A tyrosine at the end of a helix, flanked by an arginine and a glycine, marks this site on the transcription antitermination protein NusB from Chloroflexota. Our binder has 63 residues and lays two helices across the site. Every structure and binding outcome here comes from computation, with nothing measured.

Target: MRVASVTIYPASFIFSRREIRSLVLQALCEYDSVDHDATQVLERILNEREVKGAIRGFAHDIVGQVLQNFPTVDNIIGDLAPDWPLMQIAVVDRNVLRMAIAELRWCGEKVPEKVIINEAVELSKRYGSESSPTFVNGVLGSHIKVGTAIYN

Starting binder: EIATPEEYREILDLHTALKDEVFAIRQSGSDSAADRARIAELEATASVLLDRMNQIGREYKAQ

Predicted structure:
């Protein structure tokens, strides 16, 4: 039985942070839906794609921060999208928000906020529904405004 | 009855592959009728897979 080979780039490709975020999203979706150990899921995906080098640390940092701060991240989403029970938010949208919020708040790499939001919107455009980019952009935009307003 | 974790992963992998193909076609800048038809086909299938992913997640949480 031949499983149609998904397009797999050769091991010599260098993965960008954008491409790594897509793998993180896949890991989080599997964790969220079928409750597999997210760290082990991420390792499987990284190994299958033959991701090499220090960029693996970027992926693990995001997943680790989501897991370490899981109740806080979900509470933030609930506060920013109060009309939507968390489990009624589509799985892609929910996990794009989780990883973006974790990256904005706790990841050690100094990525500008606008870049993080743009990457989250791009993930939602690529993998979500037609409504996903507007929803994700609105939630993350509100997150930054609330944080700024409260502390100013 | 409830999809296995392996079945979920296969659905997720296929959804990802279909969306990656849509993305590649759109990045090419093509607006041919063939490319539009291919995108429509891929998006329809991907939408079904995404609905299934959402359903599986809800079924697992209901256990």
């Amino acid at each position: 039985m031949r499983v149609a080979s998904v397009t797999i780039y050769p091991a010599s490709f260098i993965f960008s942070r954008r491409e790594i975020r897509s793998l993180v999203l896949q890991a989080l979706c599997e964790y969220d839906s079928v409750d597999h150990d997210a760290t082990q899921v991420l390792e499987r995906i990284l190994n299958e794609r033959e991701v090499k080098g220090a960029i693996r640390g970027f992926a693990h940092d995001i997943v680790g921060q989501v897991l370490q701060n899981f109740p806080t991240v979900d509470n933030i989403i609930g506060d920013l999208a109060p009309d939507w029970p968390l489990m009624q938010i589509a799985v892609v949208d929910r996990n794009v928000l989780r990883m973006a919020i974790a990256e904005l708040r706790w990841c050690g790499e100094k990525v500008p906020e606008k870049v993080i939001i743009n990457e989250a919107v791009e993930l939602s455009k690529r993998y979500g529904s037609e409504s996903s980019p507007t929803f994700v952009n609105g939630v993350l935009g509100s997150h930054i405004k609330v944080g700024t307003a409260i502390y100013n | 009855e409830i999809a296995t974790p392996e079945e979920y992963r296969e659905i997720l992998d296929l959804h990802t592959a279909l969306k990656d193909e849509v993305f590649a076609i759109r990045q090419s800048g093509s607006d041919s009728a063939a490319d539009r038809a291919r995108i429509a086909e891929l998006e329809a299938t991907a939408s079904v897979l995404l609905d299934r992913m959402n359903q599986i997640g809800r079924e697992y949480k209901a256990q």

Each variant is built on the running best and compared with it. Substitutions are always in the binder.

Problem: Does Lys19Ala make a better or a worse binder?

Solution: A better one, by prediction, and it becomes the running best. In the first helix, Lys19 lay against target Arg126 and Tyr127 and hydrogen-bonded to the Gly128 backbone. Alanine keeps only Tyr127, while binder Leu50 gains target Val92, Gly128 and Ser129. Removing a long cationic chain beside an arginine may let the second helix settle.

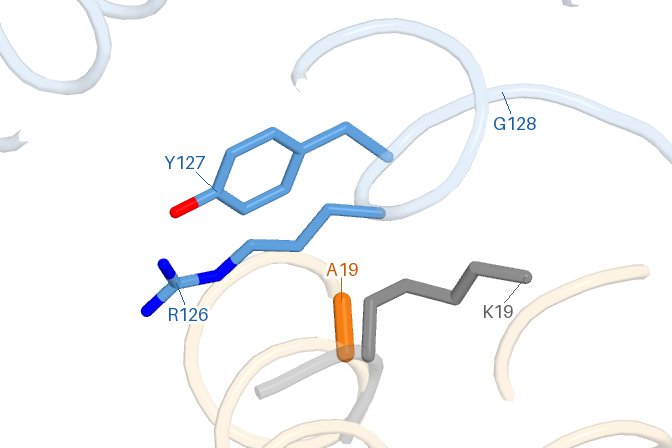
Lys19Ala beside target Arg126, Tyr127 and Gly128, with the old side chain gray, the new orange and target residues blue. The close-ups each come from a single predicted structure, whose polar contacts are dashed; a bond that most other predictions lack is treated as absent in the text.

Problem: Is Asp20Arg/Phe23Tyr a gain, a loss or neutral?

Solution: A large predicted loss. Asp20 formed a salt bridge with target Arg126 and a hydrogen bond with Tyr127. Arginine gives up both and approaches the like charge of target Arg49. Tyr23 keeps the contact with target Arg126 and adds a hydrogen bond to Arg18, so charge reversal is the likelier culprit.

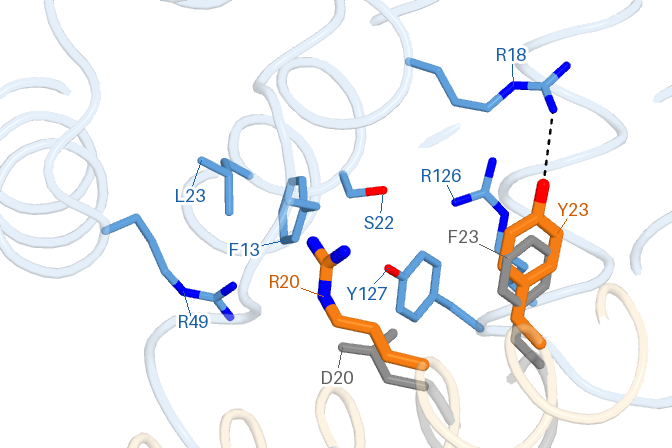
Asp20Arg/Phe23Tyr near target Arg18, Arg49, Arg126 and Tyr127.

Problem: Up, down or flat: where does Arg9His/Ala19Ser send binding?

Solution: Down, in the model. Histidine trades Arg9's salt bridge with target Glu30 for hydrogen bonds to Glu30 and Arg44. Ser19 still touches target Tyr127, but is more polar than alanine. Either change could be responsible.

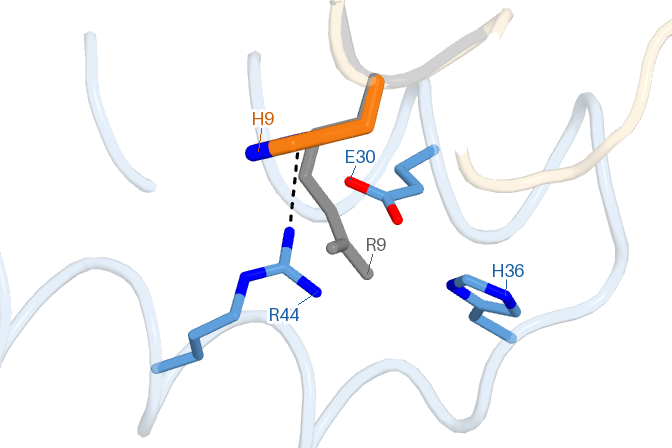
Arg9His among target Glu30, His36 and Arg44.

Problem: How would you describe the impact of Asp20Phe/Leu50Pro?

Solution: Strongly negative, most likely. The modelled binder shifts, and Phe20 lies against target Phe15, Glu19, Ser22, Leu23 and Arg49, abandoning aspartate's polar partners. Pro50 keeps only target Gly128 and probably distorts the second helix.

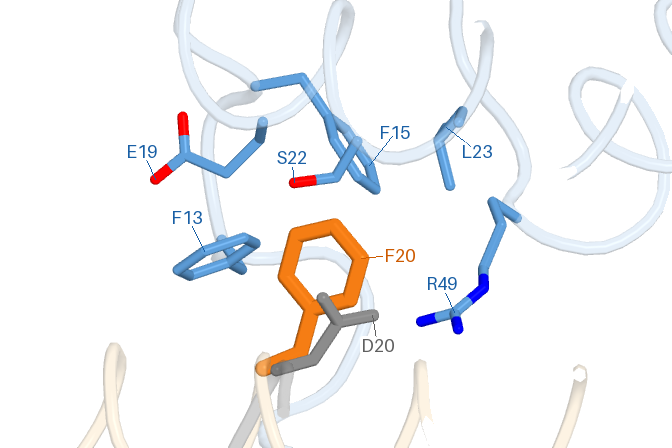
Asp20Phe near target Phe15, Glu19, Ser22, Leu23 and Arg49, with the old binder laid onto the new pose.

Problem: Is binding diminished in Asn54Asp?

Solution: No, predicted binding is about the same, and the running best stays. In the second helix, both side chains touch target Ala90 and hydrogen-bond to the Val91 backbone, so the added charge seems to matter little.

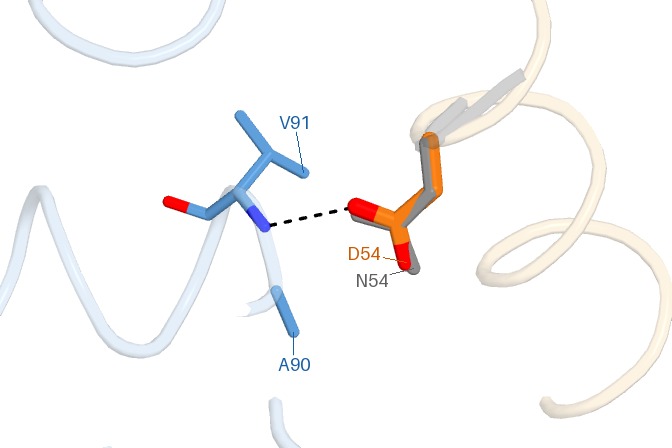
Asn54Asp beside target Ala90 and Val91.

Problem: Does Thr16Phe/Asn54Asp improve binding?

Solution: Yes, the prediction improves, and both substitutions carry forward. Thr16 touched target Gln26, whereas phenylalanine spans Leu25, Gln26 and Tyr127. Since Asn54Asp alone was neutral, the ring probably earns the gain by covering surface that threonine cannot reach.

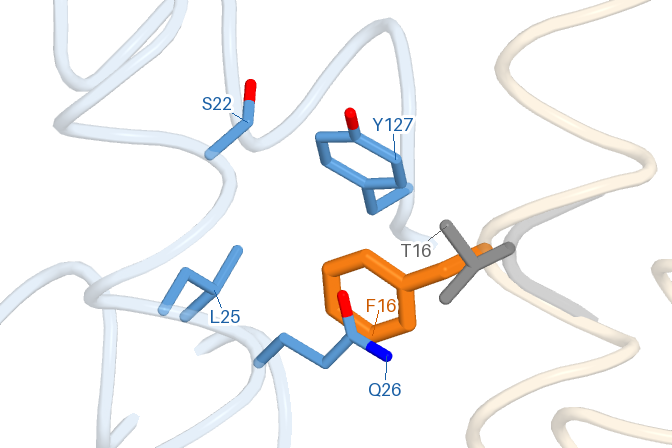
Thr16Phe among target Ser22, Leu25, Gln26 and Tyr127.

Problem: Does Phe16Tyr make the binder better or worse?

Solution: Neither; it is predicted to be comparable, and Phe16 stays. Tyrosine keeps target Gln26 and Tyr127, loses Leu25, and hydrogen-bonds to the backbone of Ser22 and Gln26. The new bonds may just repay the cost of burying a hydroxyl.

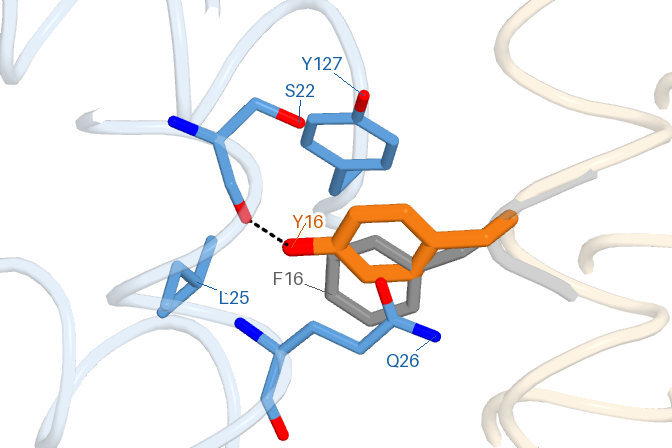
Phe16Tyr among target Ser22, Leu25, Gln26 and Tyr127.

Problem: Gain, loss or neutral for Gln27Asp/Gly57Tyr/Tyr60Arg?

Solution: A predicted gain, and all three join the running best. Gly57 only grazed target Ser33, while tyrosine reaches Asp32, Ser33, Met87, Val91 and Arg94, a mixed patch suited to a ring with a polar tip. Arg60 retains target Val34 and adds a hydrogen bond to the Ser33 backbone. Position 27 makes no lasting contact either way. Filling the space at 57 is a plausible explanation, though no substitution is isolated.

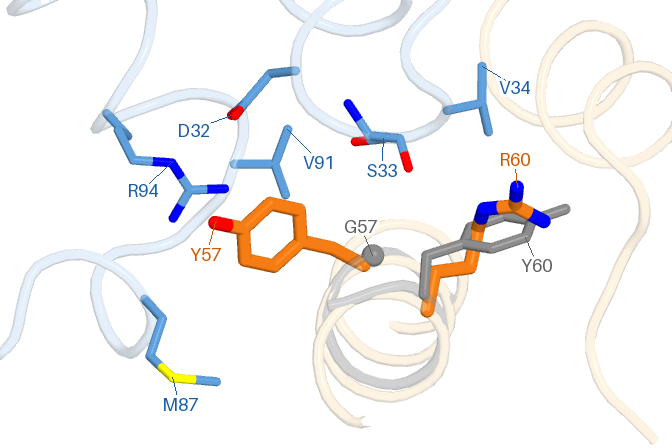
Gly57Tyr/Tyr60Arg against target Asp32, Ser33, Val34, Met87, Val91 and Arg94.

Problem: Does Phe16Tyr/Ala19Phe move binding up, down or neither?

Solution: Far down, by prediction. Tyr16 repeats the contacts it made when it was neutral, so suspicion falls on Phe19. That ring adds target Arg126 to alanine's Tyr127 contact, yet its bulk may keep the binder from seating well.

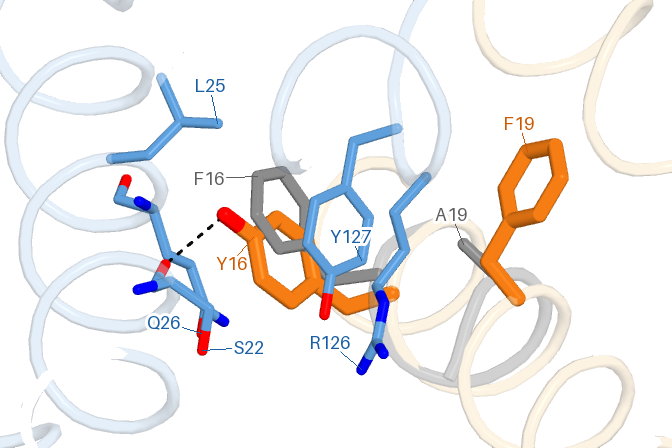
Phe16Tyr/Ala19Phe near target Ser22, Leu25, Gln26, Arg126 and Tyr127.

Problem: What impact would you expect from Leu12Tyr/Tyr57Leu?

Solution: A strongly negative one, the model suggests. Leu57 keeps target Asp32 and Val91 but loses Ser33, Met87 and Arg94. Leu12 rested on target Gln26, Cys29 and Glu30; tyrosine leaves Gln26 and hydrogen-bonds to Ser33, which binder Tyr8 loses. Crowding at 12 and a gap at 57 may both contribute.

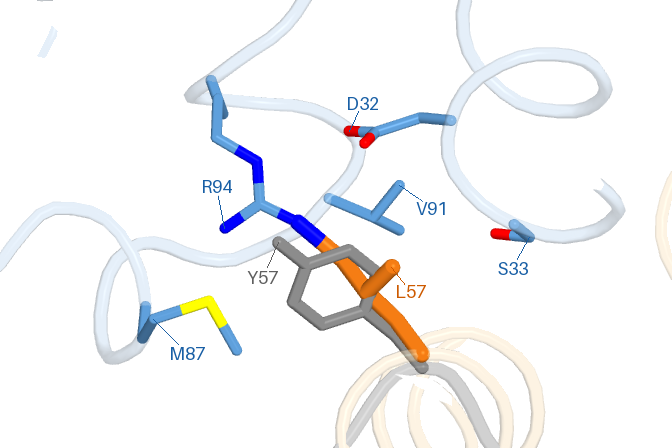
Tyr57Leu facing target Asp32, Ser33, Met87, Val91 and Arg94.

Problem: Is binding diminished by Tyr8Asn?

Solution: Yes, predicted binding falls. Tyr8 covered target Ser33 and Val34 and hydrogen-bonded to Ser33. Asparagine touches Val34 and bonds to the Ser33 backbone, but covers less, and binder Pro5 loses target Val34 and His36. The ring seems to anchor this end of the helix.

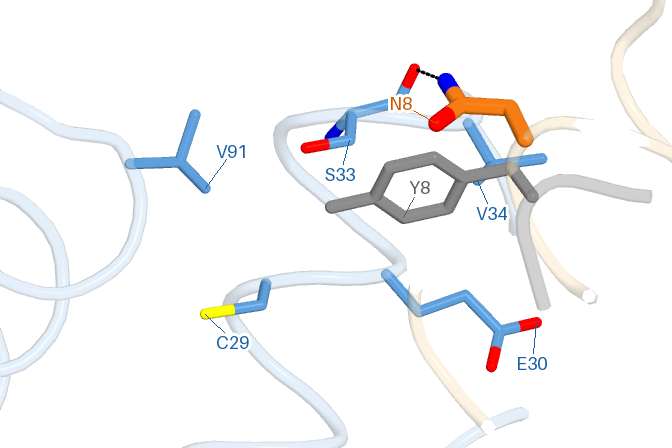
Tyr8Asn near target Cys29, Glu30, Ser33 and Val34.

Problem: Does Asp13Glu improve binding?

Solution: No, it is roughly neutral in the model, so Asp13 stays. Aspartate hydrogen-bonds to target Gln26 near the like-charged Glu30. Glutamate instead forms a salt bridge with target Arg44 but approaches Glu48, apparently an even trade.

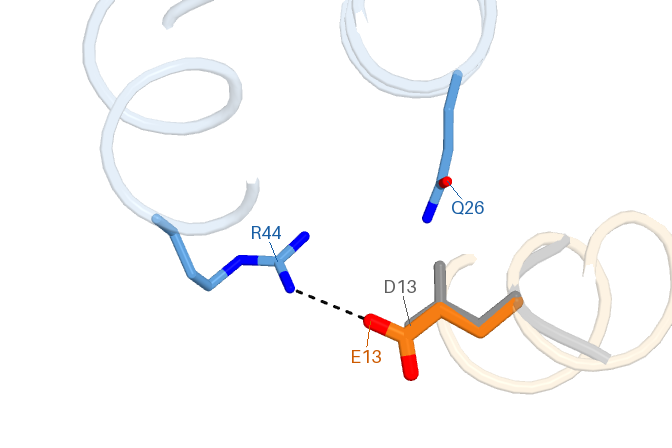
Asp13Glu near target Gln26 and Arg44.

Problem: Is Tyr8Val/Phe16Met a better or a worse binder?

Solution: A worse one, as computed. Val8 keeps target Val34 but loses Ser33, and Met16 keeps target Gln26 and Tyr127 but loses Leu25. Both remain hydrophobic, which suggests that ring size and shape matter at one or both positions.

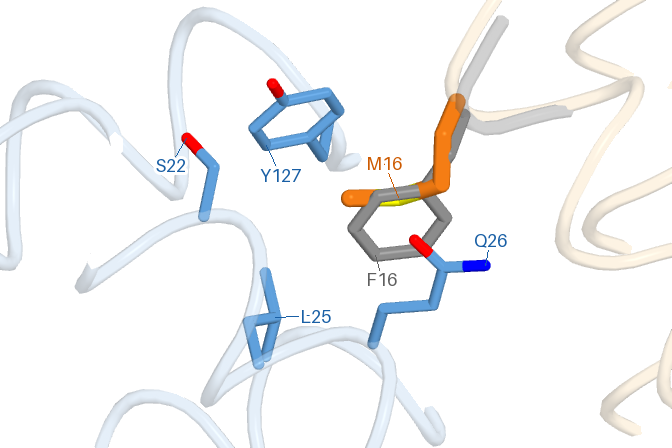
Phe16Met among target Ser22, Leu25, Gln26 and Tyr127.

Problem: Would you label Phe16His/Leu50Phe/Tyr57Ile a gain, a loss or neutral?

Solution: A predicted loss. His16 hydrogen-bonds to target Tyr127 and the Ser22 backbone but leaves Leu25. Phe50 adds target Ala90 to leucine's contacts, while Ile57 holds only target Ser33 and Val91. The smaller side chains at 16 and 57 may outweigh the additions, but we cannot divide the blame.

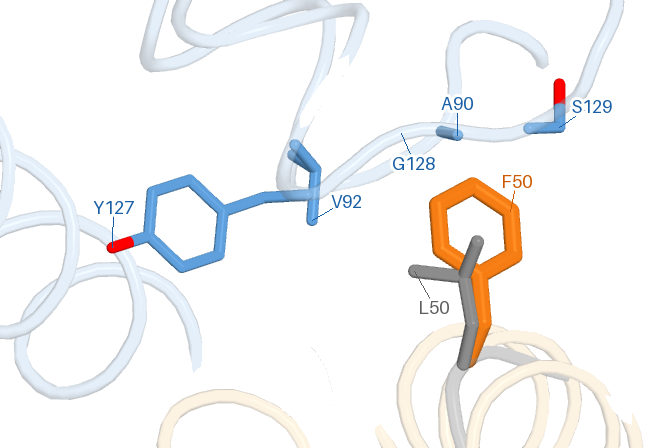
Leu50Phe against target Ala90, Val92, Gly128 and Ser129.

Problem: Up, down or flat for Asp13Thr?

Solution: Flat, by prediction, and it is not kept. Threonine merely brushes target Gln26, shedding both the hydrogen bond and the repulsion from Glu30. As with glutamate, little seems to depend on this position.

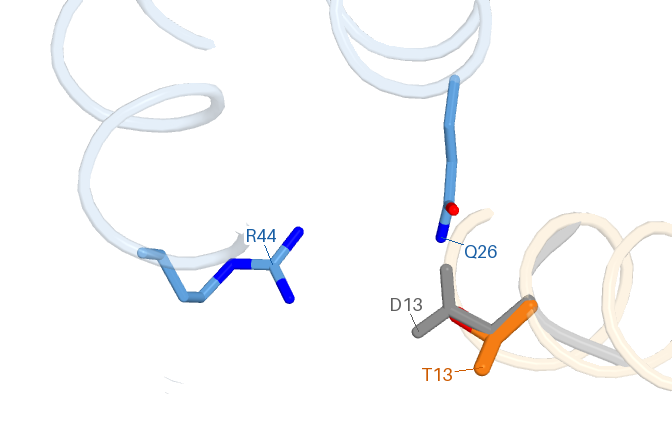
Asp13Thr near target Gln26 and Arg44.

Problem: How would you describe the impact of Phe16Pro?

Solution: Strongly negative, according to the model. Proline still touches target Gln26 and Tyr127 but loses Leu25, and binder Leu12 and Asp13 both lose Gln26. Besides removing the aromatic ring, proline lacks a backbone NH and probably disturbs the helix.

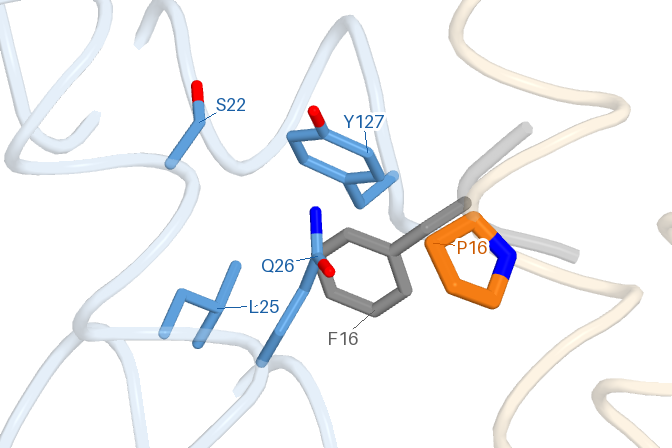
Phe16Pro among target Ser22, Leu25, Gln26 and Tyr127.

The best design overall carries Thr16Phe/Lys19Ala/Gln27Asp/Asn54Asp/Gly57Tyr/Tyr60Arg. It is predicted to bind far better than the start, with a confidently modelled interface.

Final binder: EIATPEEYREILDLHFALADEVFAIRDSGSDSAADRARIAELEATASVLLDRMDQIYRERKAQ

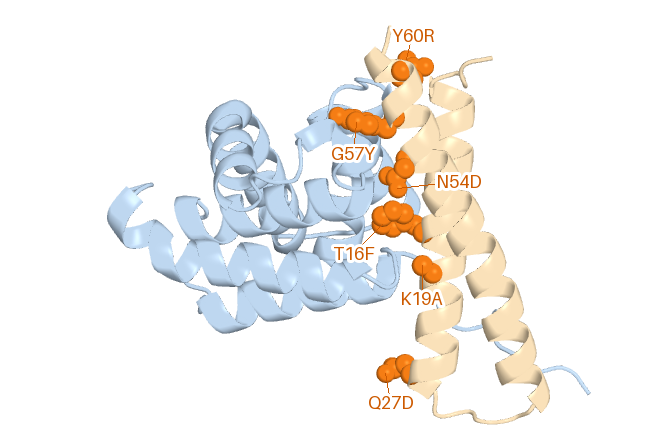
The final complex, target pale blue and binder pale orange, with side chains that differ from the start as orange spheres.

What does this target want? Around its Tyr127, the predictions favor phenylalanine or tyrosine at binder position 16, a small alanine at 19, and aspartate at 20 to pair with target Arg126. They favor tyrosine at 8 over target Ser33 and Val34, and tyrosine at 57 bridging target Asp32 and Val91. Leucines at 12 and 50 and arginine at 60 complete the preferred surface, although the evidence for these, as for 20 and 57, comes from combined substitutions. Positions 13 and 54 tolerate the polar alternatives tried. The predictions argue against proline within the helices, bulk at 19, losing the acid at 20, and shrinking the rings at 8, 16 or 57.